The target was a glycosyl hydrolase from Streptomyces sp. SID486, possibly a single domain of the enzyme.

Target sequence: MYLWMNHTGPDGRLNTHWLHKTWTSWRGSWGDSLGWIVTRPAAMARYKGRLWRVATGTDQRMYAATGTSKLYGTEVRPHWTNAGTINAWPSTHGPALAVHQDDLWVFHRDPKGALRFCRESQHWGALGLVSWQAPSKLMDEPSAASHDSKLYVMYRR

Starting minibinder sequence: MVKIFLNKGFRLVEEANDPDDNFAERYEKGDDRVKLHVNKKTNEFKLTYSSPFHSHSFFAEGDDELDLDEFVKLAMEMIYELDEEEES

Predicted structure:
Amino acid sequence: MYLWMNHTGPDGRLNTHWLHKTWTSWRGSWGDSLGWIVTRPAAMARYKGRLWRVATGTDQRMYAATGTSKLYGTEVRPHWTNAGTINAWPSTHGPALAVHQDDLWVFHRDPKGALRFCRESQHWGALGLVSWQAPSKLMDEPSAASHDSKLYVMYRR
Amino acid sequence: MVKIFLNKGFRLVEEANDPDDNFAERYEKGDDRVKLHVNKKTNEFKLTYSSPFHSHSFFAEGDDELDLDEFVKLAMEMIYELDEEEES
């Protein structure tokens, strides 16, 4: 079992740390090979054997990476590989990820505050709209999870 | 409800519960936000902490007996350690 963590400080650089339950301290370092700069939290999920990381860049595009989480020798290490952009719609907040019905769902906020989604099985092109509402000054990241064949999405209006 | 956040001055501002399975909670303290998502059936926990200057996201996966209180403790300890390092 591993606990995965992505952190960004004031400079916006994503850093990855990980912890096995048998360890006494976190492992990892500042900076990763992809050099992403973000201002909102990244999201993670385990999907079809790979760890996925999705974050919204400062250009309002969502970027994806996949990582190896398998044991390599005596150590499990993430190695992030660029997986491109998730969709063409602008995003203003950190995305949410959920694995549901053997698919990876991405939820995000657009610049007008609408909550939109897309799925890996549709090559990120099947954009949908969960809700349309006037922009709110208190908007923040959605969250999502799959449970008992239902997909739950929680968001601030 | 996670007492660690309340003890640190956060207020629970929203929750969604399914007594059998997932629940989600949101906490706020000033400009700081915590989102917690728990699925006890799959033993998956997610926590997002954000502030104007820092962003942390955590994902716990596995089949072990890591409980929610331990997950939150480990996440918050890491957050405080990283924030203290950056202040220096």
């Amino acid at each position: 079992m591993y606990l995965w963590m992505n952190h960004t400080g004031p400079d916006g650089r994503l850093n990855t740390h990980w912890l096995h339950k048998t360890w006494t301290s976190w492992r990892g370092s500042w900076g990763d090979s992809l050099g992403w700069i973000v201002t909102r939290p990244a999201a993670m999920a385990r999907y079809k054997g790979r760890l996925w990381r999705v974050a919204t860049g400062t250009d309002q595009r969502m970027y994806a990476a996949t990582g190896t989480s398998k044991l390599y020798g005596t150590e499990v290490r993430p190695h992030w590989t660029n997986a491109g952009t998730i969709n063409a719609w602008p995003s203003t907040h950190g995305p949410a990820l959920a694995v549901h019905q053997d698919d990876l769902w991405v939820f995000h906020r657009d610049p007008k505050g609408a909550l939109r989604f897309c799925r890996e099985s549709q090559h990120w092109g099947a954009l949908g709209l969960v809700s349309w509402q006037a922009p709110s000054k208190l908007m923040d990241e959605p969250s999502a999870a799959s449970h008992d064949s239902k997909l739950y999405v929680m968001y601030r209006r | 409800m996670v007492k660690i956040f309340l003890n640190k001055g956060f207020r629970l501002v929203e929750e969604a519960n399914d007594p059998d399975d997932n629940f989600a909670e949101r906490y706020e303290k000033g400009d700081d936000r915590v989102k917690l998502h728990v699925n006890k059936k799959t033993n998956e926990f997610k926590l997002t902490y954000s502030s104007p200057f820092h962003s942390h996201s955590f994902f716990a996966e596995g089949d072990d007996e890591l409980d929610l209180d331990e997950f939150v403790k480990l996440a918050m300890e890491m957050i405080y350690e990283l924030d203290e390092e950056e202040e220096s």

Every effect described here came from comparing predicted interfaces, so structures and outcomes alike were computed rather than measured.

The first design carried M78Y, and predicted binding was about the same as for the starting sequence. Met78, in the binder's second helix, had rested against the target's His17 and Trp26. Tyrosine kept those neighbors, reached Met5 and formed a hydrogen bond with His17. The site accommodated a larger, partly polar side chain, but the added contacts brought no clear benefit, and the starting sequence remained the baseline.

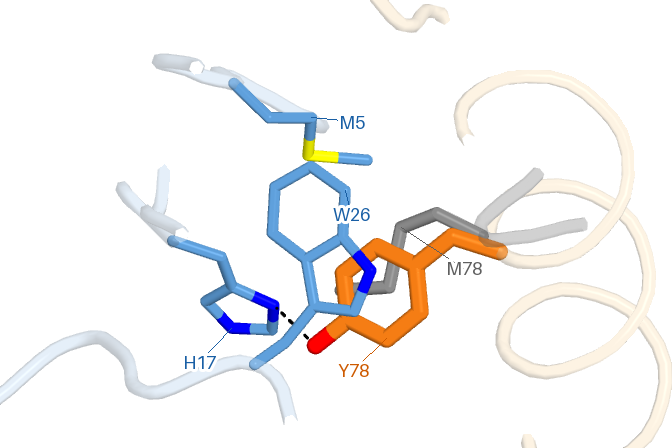
M78Y is shown with the old side chain in gray, the new one in orange and the target's Met5, His17 and Trp26 in blue. Only one of the repeated predictions is pictured each time, with dashes for its possible hydrogen bonds; the text counts only contacts that most of the models share.

F71L+L82A also left predicted affinity essentially unchanged. Both positions lay in the second helix. Leu71 touched the target's Leu3, as phenylalanine had, and added Met1, while Ala82 stayed against His7 and Trp30 but fell short of Met5. The binder's Phe45 and Phe58 picked up contact with Leu3 as its Leu74 lost it, so neighboring groups may have compensated for the smaller side chains. Neither replacement was kept.

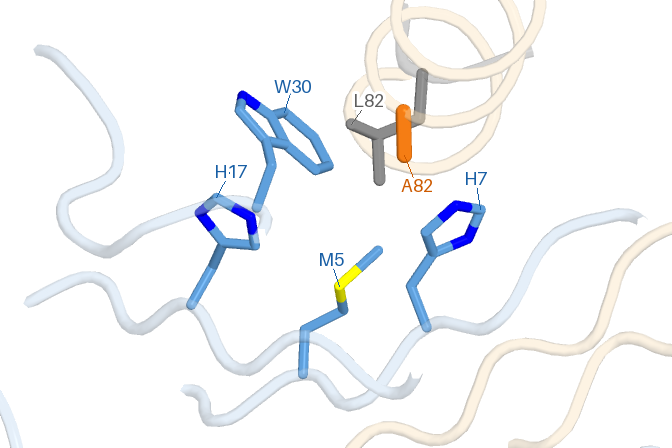
L82A is shown near the target's Met5, His7, His17 and Trp30.

Next came N22F, which was predicted to boost binding. Asn22, on the binder's second strand, had leaned against the target's His147. Phenylalanine lay against Tyr152 and Met154 instead, and an aromatic ring probably suited these largely nonpolar side chains better than a small amide could. Nearby, the binder's Lys35 gave up its salt bridge to Asp140 and gained a hydrogen bond to the backbone of Pro142. This design became the baseline.

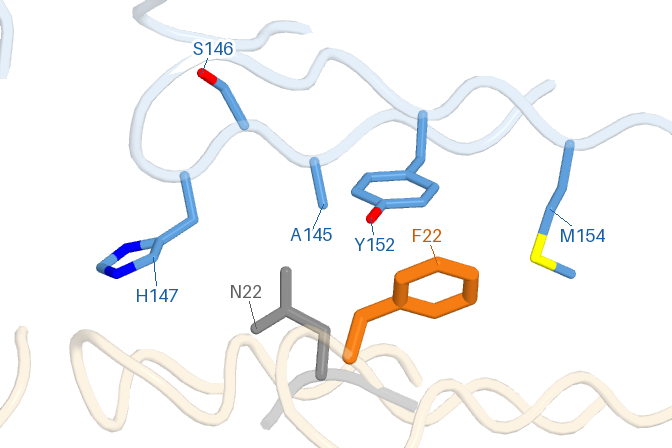
N22F is shown among the target's Ala145, His147, Tyr152 and Met154.

With F58Q, predicted binding was weaker. Phe58 belonged to the binder's fifth strand, which paired with a target strand through backbone hydrogen bonds, and its ring sat against the target's Met5 and Trp26. Glutamine retained only Met5. Farther along the interface, the binder's Ser50 and Ser55 lost touch with Pro41 and Arg40, respectively. A polar amide was probably a poor substitute for a phenyl ring in these hydrophobic surroundings, and Phe58 stayed.

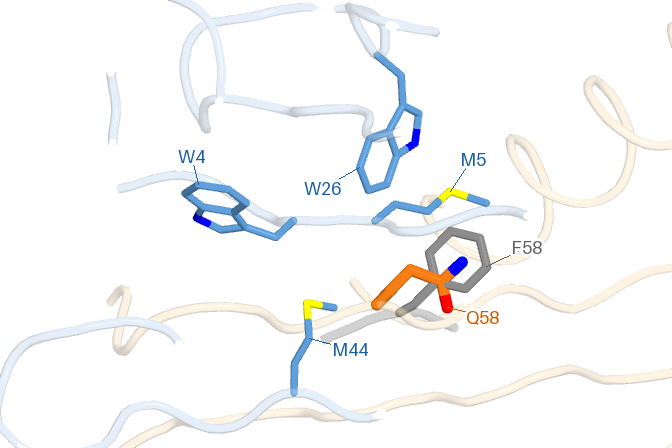
F58Q is shown beside the target's Trp4, Met5, Trp26 and Met44.

The replacement F71W was computed to be roughly neutral. The larger ring traded the target's Leu3 for Met1, and the binder's Leu74 also came away from Leu3. Elsewhere, the binder's Lys35 exchanged its bond to the Pro142 backbone for salt bridges with Asp140 and Glu141. Together with the earlier leucine variant, this suggested that position 71 tolerated hydrophobic side chains of several sizes. The baseline did not change.

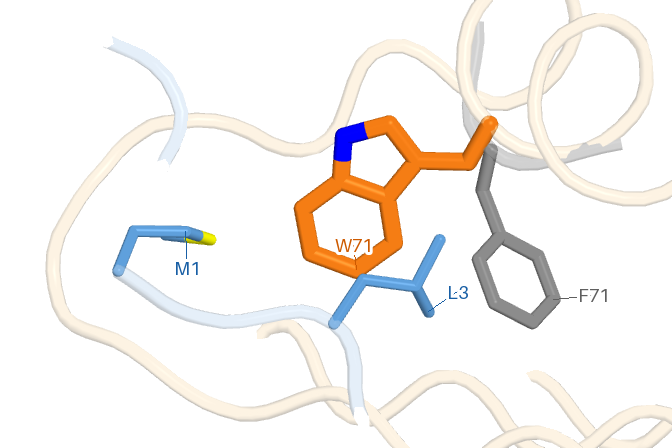
F71W is shown next to the target's Met1 and Leu3.

S57L+E86G was computed to be unfavorable. Ser57, in the binder's fifth strand, had made a backbone hydrogen bond with the target's Asn6 and used its hydroxyl to bond to the backbone of Ala42. Leucine preserved the strand pairing and pressed against Ala43 and Met44, but it had no hydroxyl to offer. At the end of the second helix, Gly86 lost the contact that glutamate had made with Pro10. Crowding at position 57, the missing hydrogen bond or a more flexible helix end could each have contributed, and the paired replacements could not be judged separately. Both were dropped.

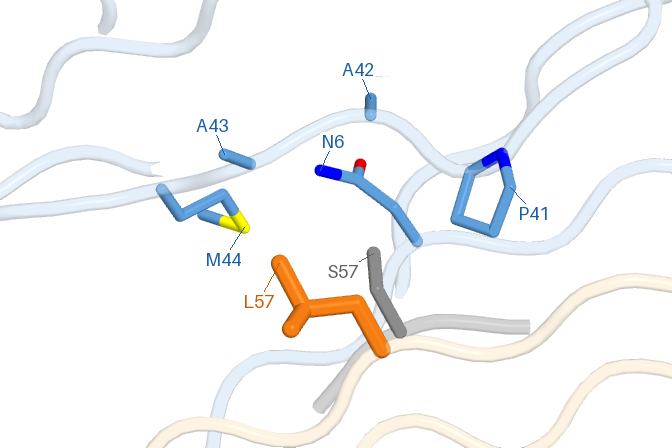
S57L is shown with the target's Asn6, Ala42, Ala43 and Met44.

For H56F+F59Y, predicted affinity was higher. Both replacements fell in the fifth strand. Phe56 covered the target's Met5 and His7, as histidine had, with a less polar ring that may have suited the methionine better. Tyr59 kept the backbone bond to Trp4 and the contacts with Met44, Ala45 and Leu51, although it no longer packed against Trp4. The binder's His54 also gained a hydrogen bond to His7, and its Lys46 reached Ala45. Neither replacement was tested alone, so the credit belonged to the pair, which entered the baseline together.

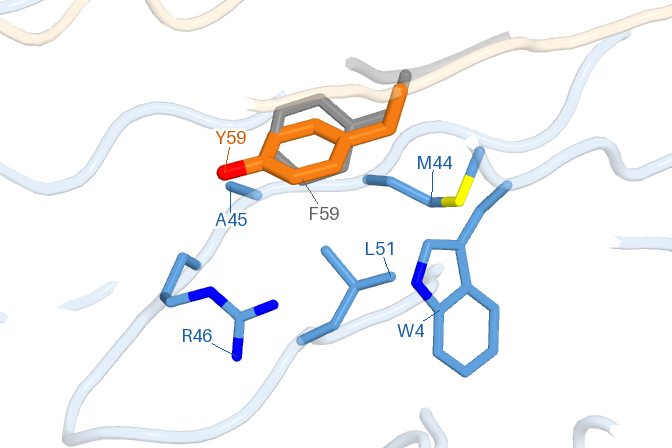
F59Y is shown near the target's Trp4, Met44, Ala45, Arg46 and Leu51.

E44L+F58W was predicted to diminish binding. Glu44, on the binder's fourth strand, had only grazed the target's Arg46, and leucine made no lasting contact. Trp58 still met Met5 and Trp26 but lost Leu3, which Phe58 touched in this baseline. Across the interface, the hydrogen bond from the binder's Asp21 to His147 disappeared. The bulky indole may have fitted less well than phenylalanine, though removing a negative charge near Arg46 could also have mattered. The design was set aside.

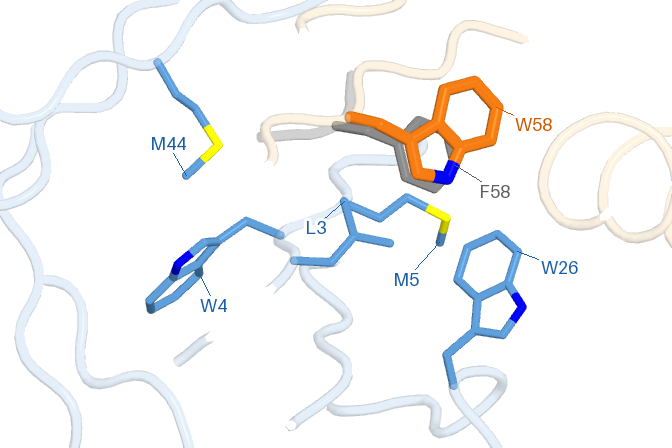
F58W is shown among the target's Leu3, Trp4, Met5, Trp26 and Met44.

E25L made no appreciable difference to predicted binding. Neither glutamate nor leucine at this position on the binder's second strand stayed in contact with the target, although the adjacent Ala24 lost its contact with the target's Met154. Successive side chains in a strand point to opposite faces, so a residue between interface positions, here 24 and 26, can have little direct influence. Glu25 was retained.

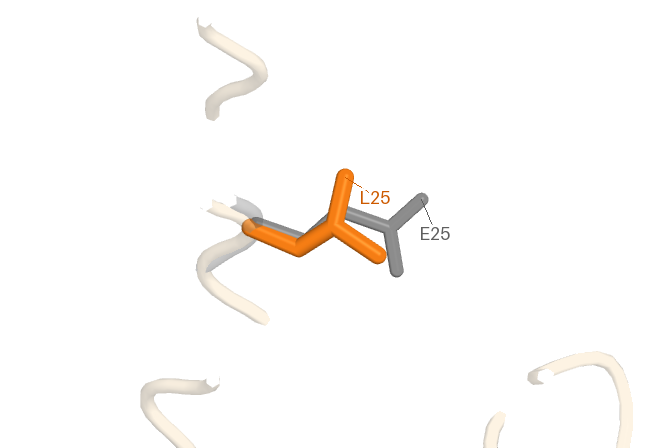
E25L is shown, with no target residue close enough to be drawn.

After L66Q, predicted affinity stayed close to that of the baseline. Leu66, in a binder loop, had touched the target's Met1, whereas glutamine found no consistent partner. The binder's Phe45 took up contact with Met1, which may have offset the loss. Its Phe58 also lost Leu3, a sign that this contact alone was unlikely to explain the earlier result with tryptophan. The replacement was not carried forward.

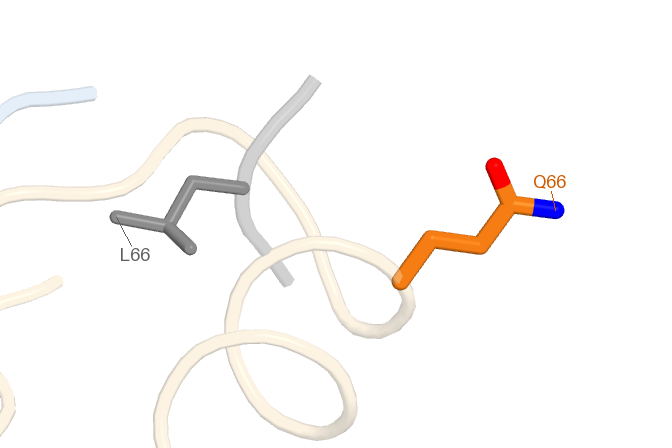
L66Q is shown with the old binder laid onto the new pose and no target residue near enough to be drawn.

The pair H54F+E61N gave weaker predicted binding. These positions flanked the paired stretch of the binder's fifth strand. Phe54 lay against the target's Gly9 and Pro10 but could not reproduce histidine's hydrogen bond to His7. Neutral Asn61 merely brushed Met1 and Arg46, giving up glutamate's salt bridge to that arginine. The binder's Leu82 also withdrew from Met5 and Trp30. Either lost polar interaction could have contributed, and new hydrogen bonds from the binder's Ser55 to Thr8 apparently did not compensate. The baseline stood.

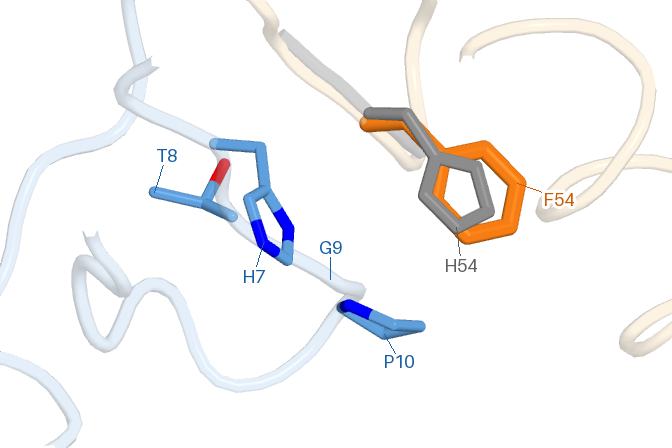
H54F is shown alongside the target's His7, Thr8, Gly9 and Pro10.

Predicted affinity was lower with E61D. Aspartate still formed the salt bridge to the target's Arg46, so charge alone did not account for the result. The binder's Tyr59 gained a hydrogen bond to the Arg46 backbone, while its Lys35 and Lys46 lost theirs to the backbones of Pro142 and Met44. Aspartate and asparagine are both one carbon shorter than glutamate, and both appeared in designs with weaker predicted binding. One plausible reading was that glutamate's length let it reach the arginine without shifting the binder. Glu61 was kept.

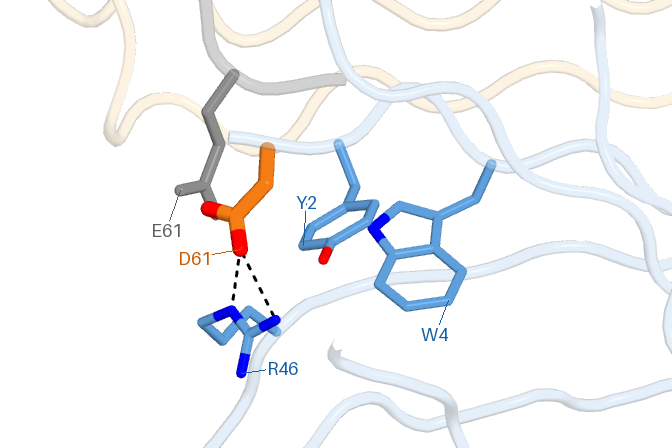
E61D is shown near the target's Tyr2, Trp4 and Arg46.

N39G had little effect on predicted binding. Asn39, on the binder's third strand, had made only glancing contact with the target's Ser146, and glycine made none that persisted. The binder's Leu66 again lost Met1 without an evident penalty. The asparagine seemed to contribute little, but removing it offered no advantage, so the baseline was unchanged.

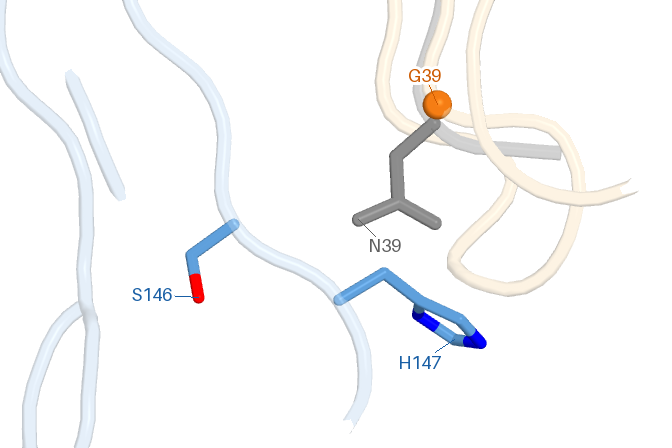
N39G is shown close to the target's Ser146 and His147.

The design with S57T was computed to be unfavorable. Threonine kept both the backbone pairing with the target's Asn6 and the hydrogen bond to the Ala42 backbone, and it added packing against Ala42 and Met44. However, the binder's Phe22 came away from Ala145, and its Lys46 and Tyr59 from Ala45. Since the hydroxyl was still present, the feature shared with the earlier leucine variant was extra bulk. The likely inference was that this site had little room for anything larger than serine, which remained in place.

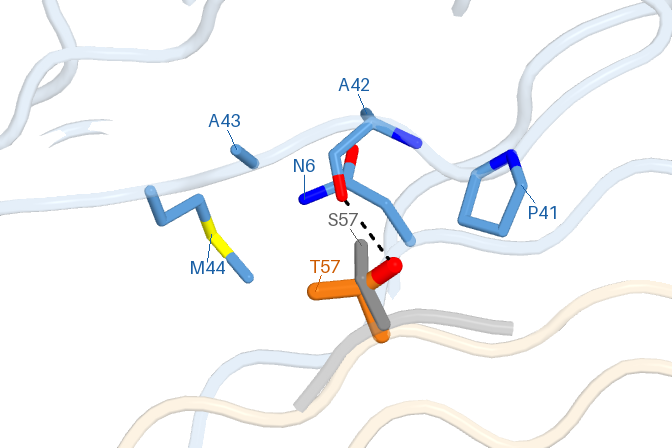
S57T is shown with the target's Asn6, Ala42, Ala43 and Met44.

With M78R, predicted binding was stronger. In this baseline, the binder's Met78 had rested on the target's Met5 and Trp26. Arginine let go of Met5, stayed against Trp26 and formed a hydrogen bond with His17. Tyrosine had also bonded to His17, on an earlier baseline and without benefit, so that bond alone was an incomplete explanation. Arginine's flexibility, or an attraction between its positive charge and the tryptophan ring, may have made the difference. The binder's Lys46 and Tyr59 lost Ala45 here too, which suggested that those contacts were dispensable. The replacement was carried forward.

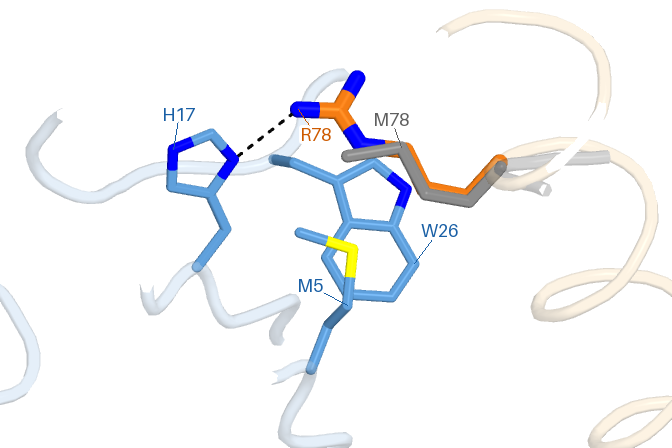
M78R is shown beside the target's Met5, His17 and Trp26.

The best design overall combined N22F+H56F+F59Y+M78R. Its predicted binding was far stronger than that of the starting sequence, and its interface was modelled with confidence.

Final minibinder sequence: MVKIFLNKGFRLVEEANDPDDFFAERYEKGDDRVKLHVNKKTNEFKLTYSSPFHSFSFYAEGDDELDLDEFVKLAMERIYELDEEEES

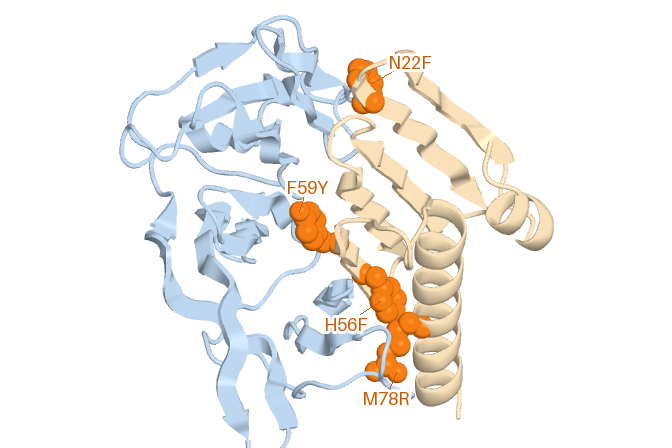
The whole final complex is shown with the target in pale blue, the binder in pale orange and the side chains that differ from the start as orange spheres.

For this target, the predictions favored an interface built around strand pairing, with binder residues 55, 57 and 59 bonded through their backbones to the target's Thr8, Asn6 and Trp4. Along that binder strand they favored a small serine at 57, phenylalanine at 58 against Met5 and Trp26, and Phe56 and Tyr59 as a pair. Polar residues flanked the stretch, with the binder's His54 bonded to His7 and a full-length glutamate at 61 reaching Arg46, though His54 was never tested alone.

Beyond that strand, the predictions favored an aromatic ring at binder position 22 near the target's Tyr152, and arginine at 78 against His17 and Trp26. Binder positions 25, 39, 66, 71 and 82 tolerated the replacements tried without a clear gain. The changes to avoid, by these predictions, were added bulk at 57, a polar amide or possibly a larger ring at 58, and a shorter side chain at 61, even one that kept the charge.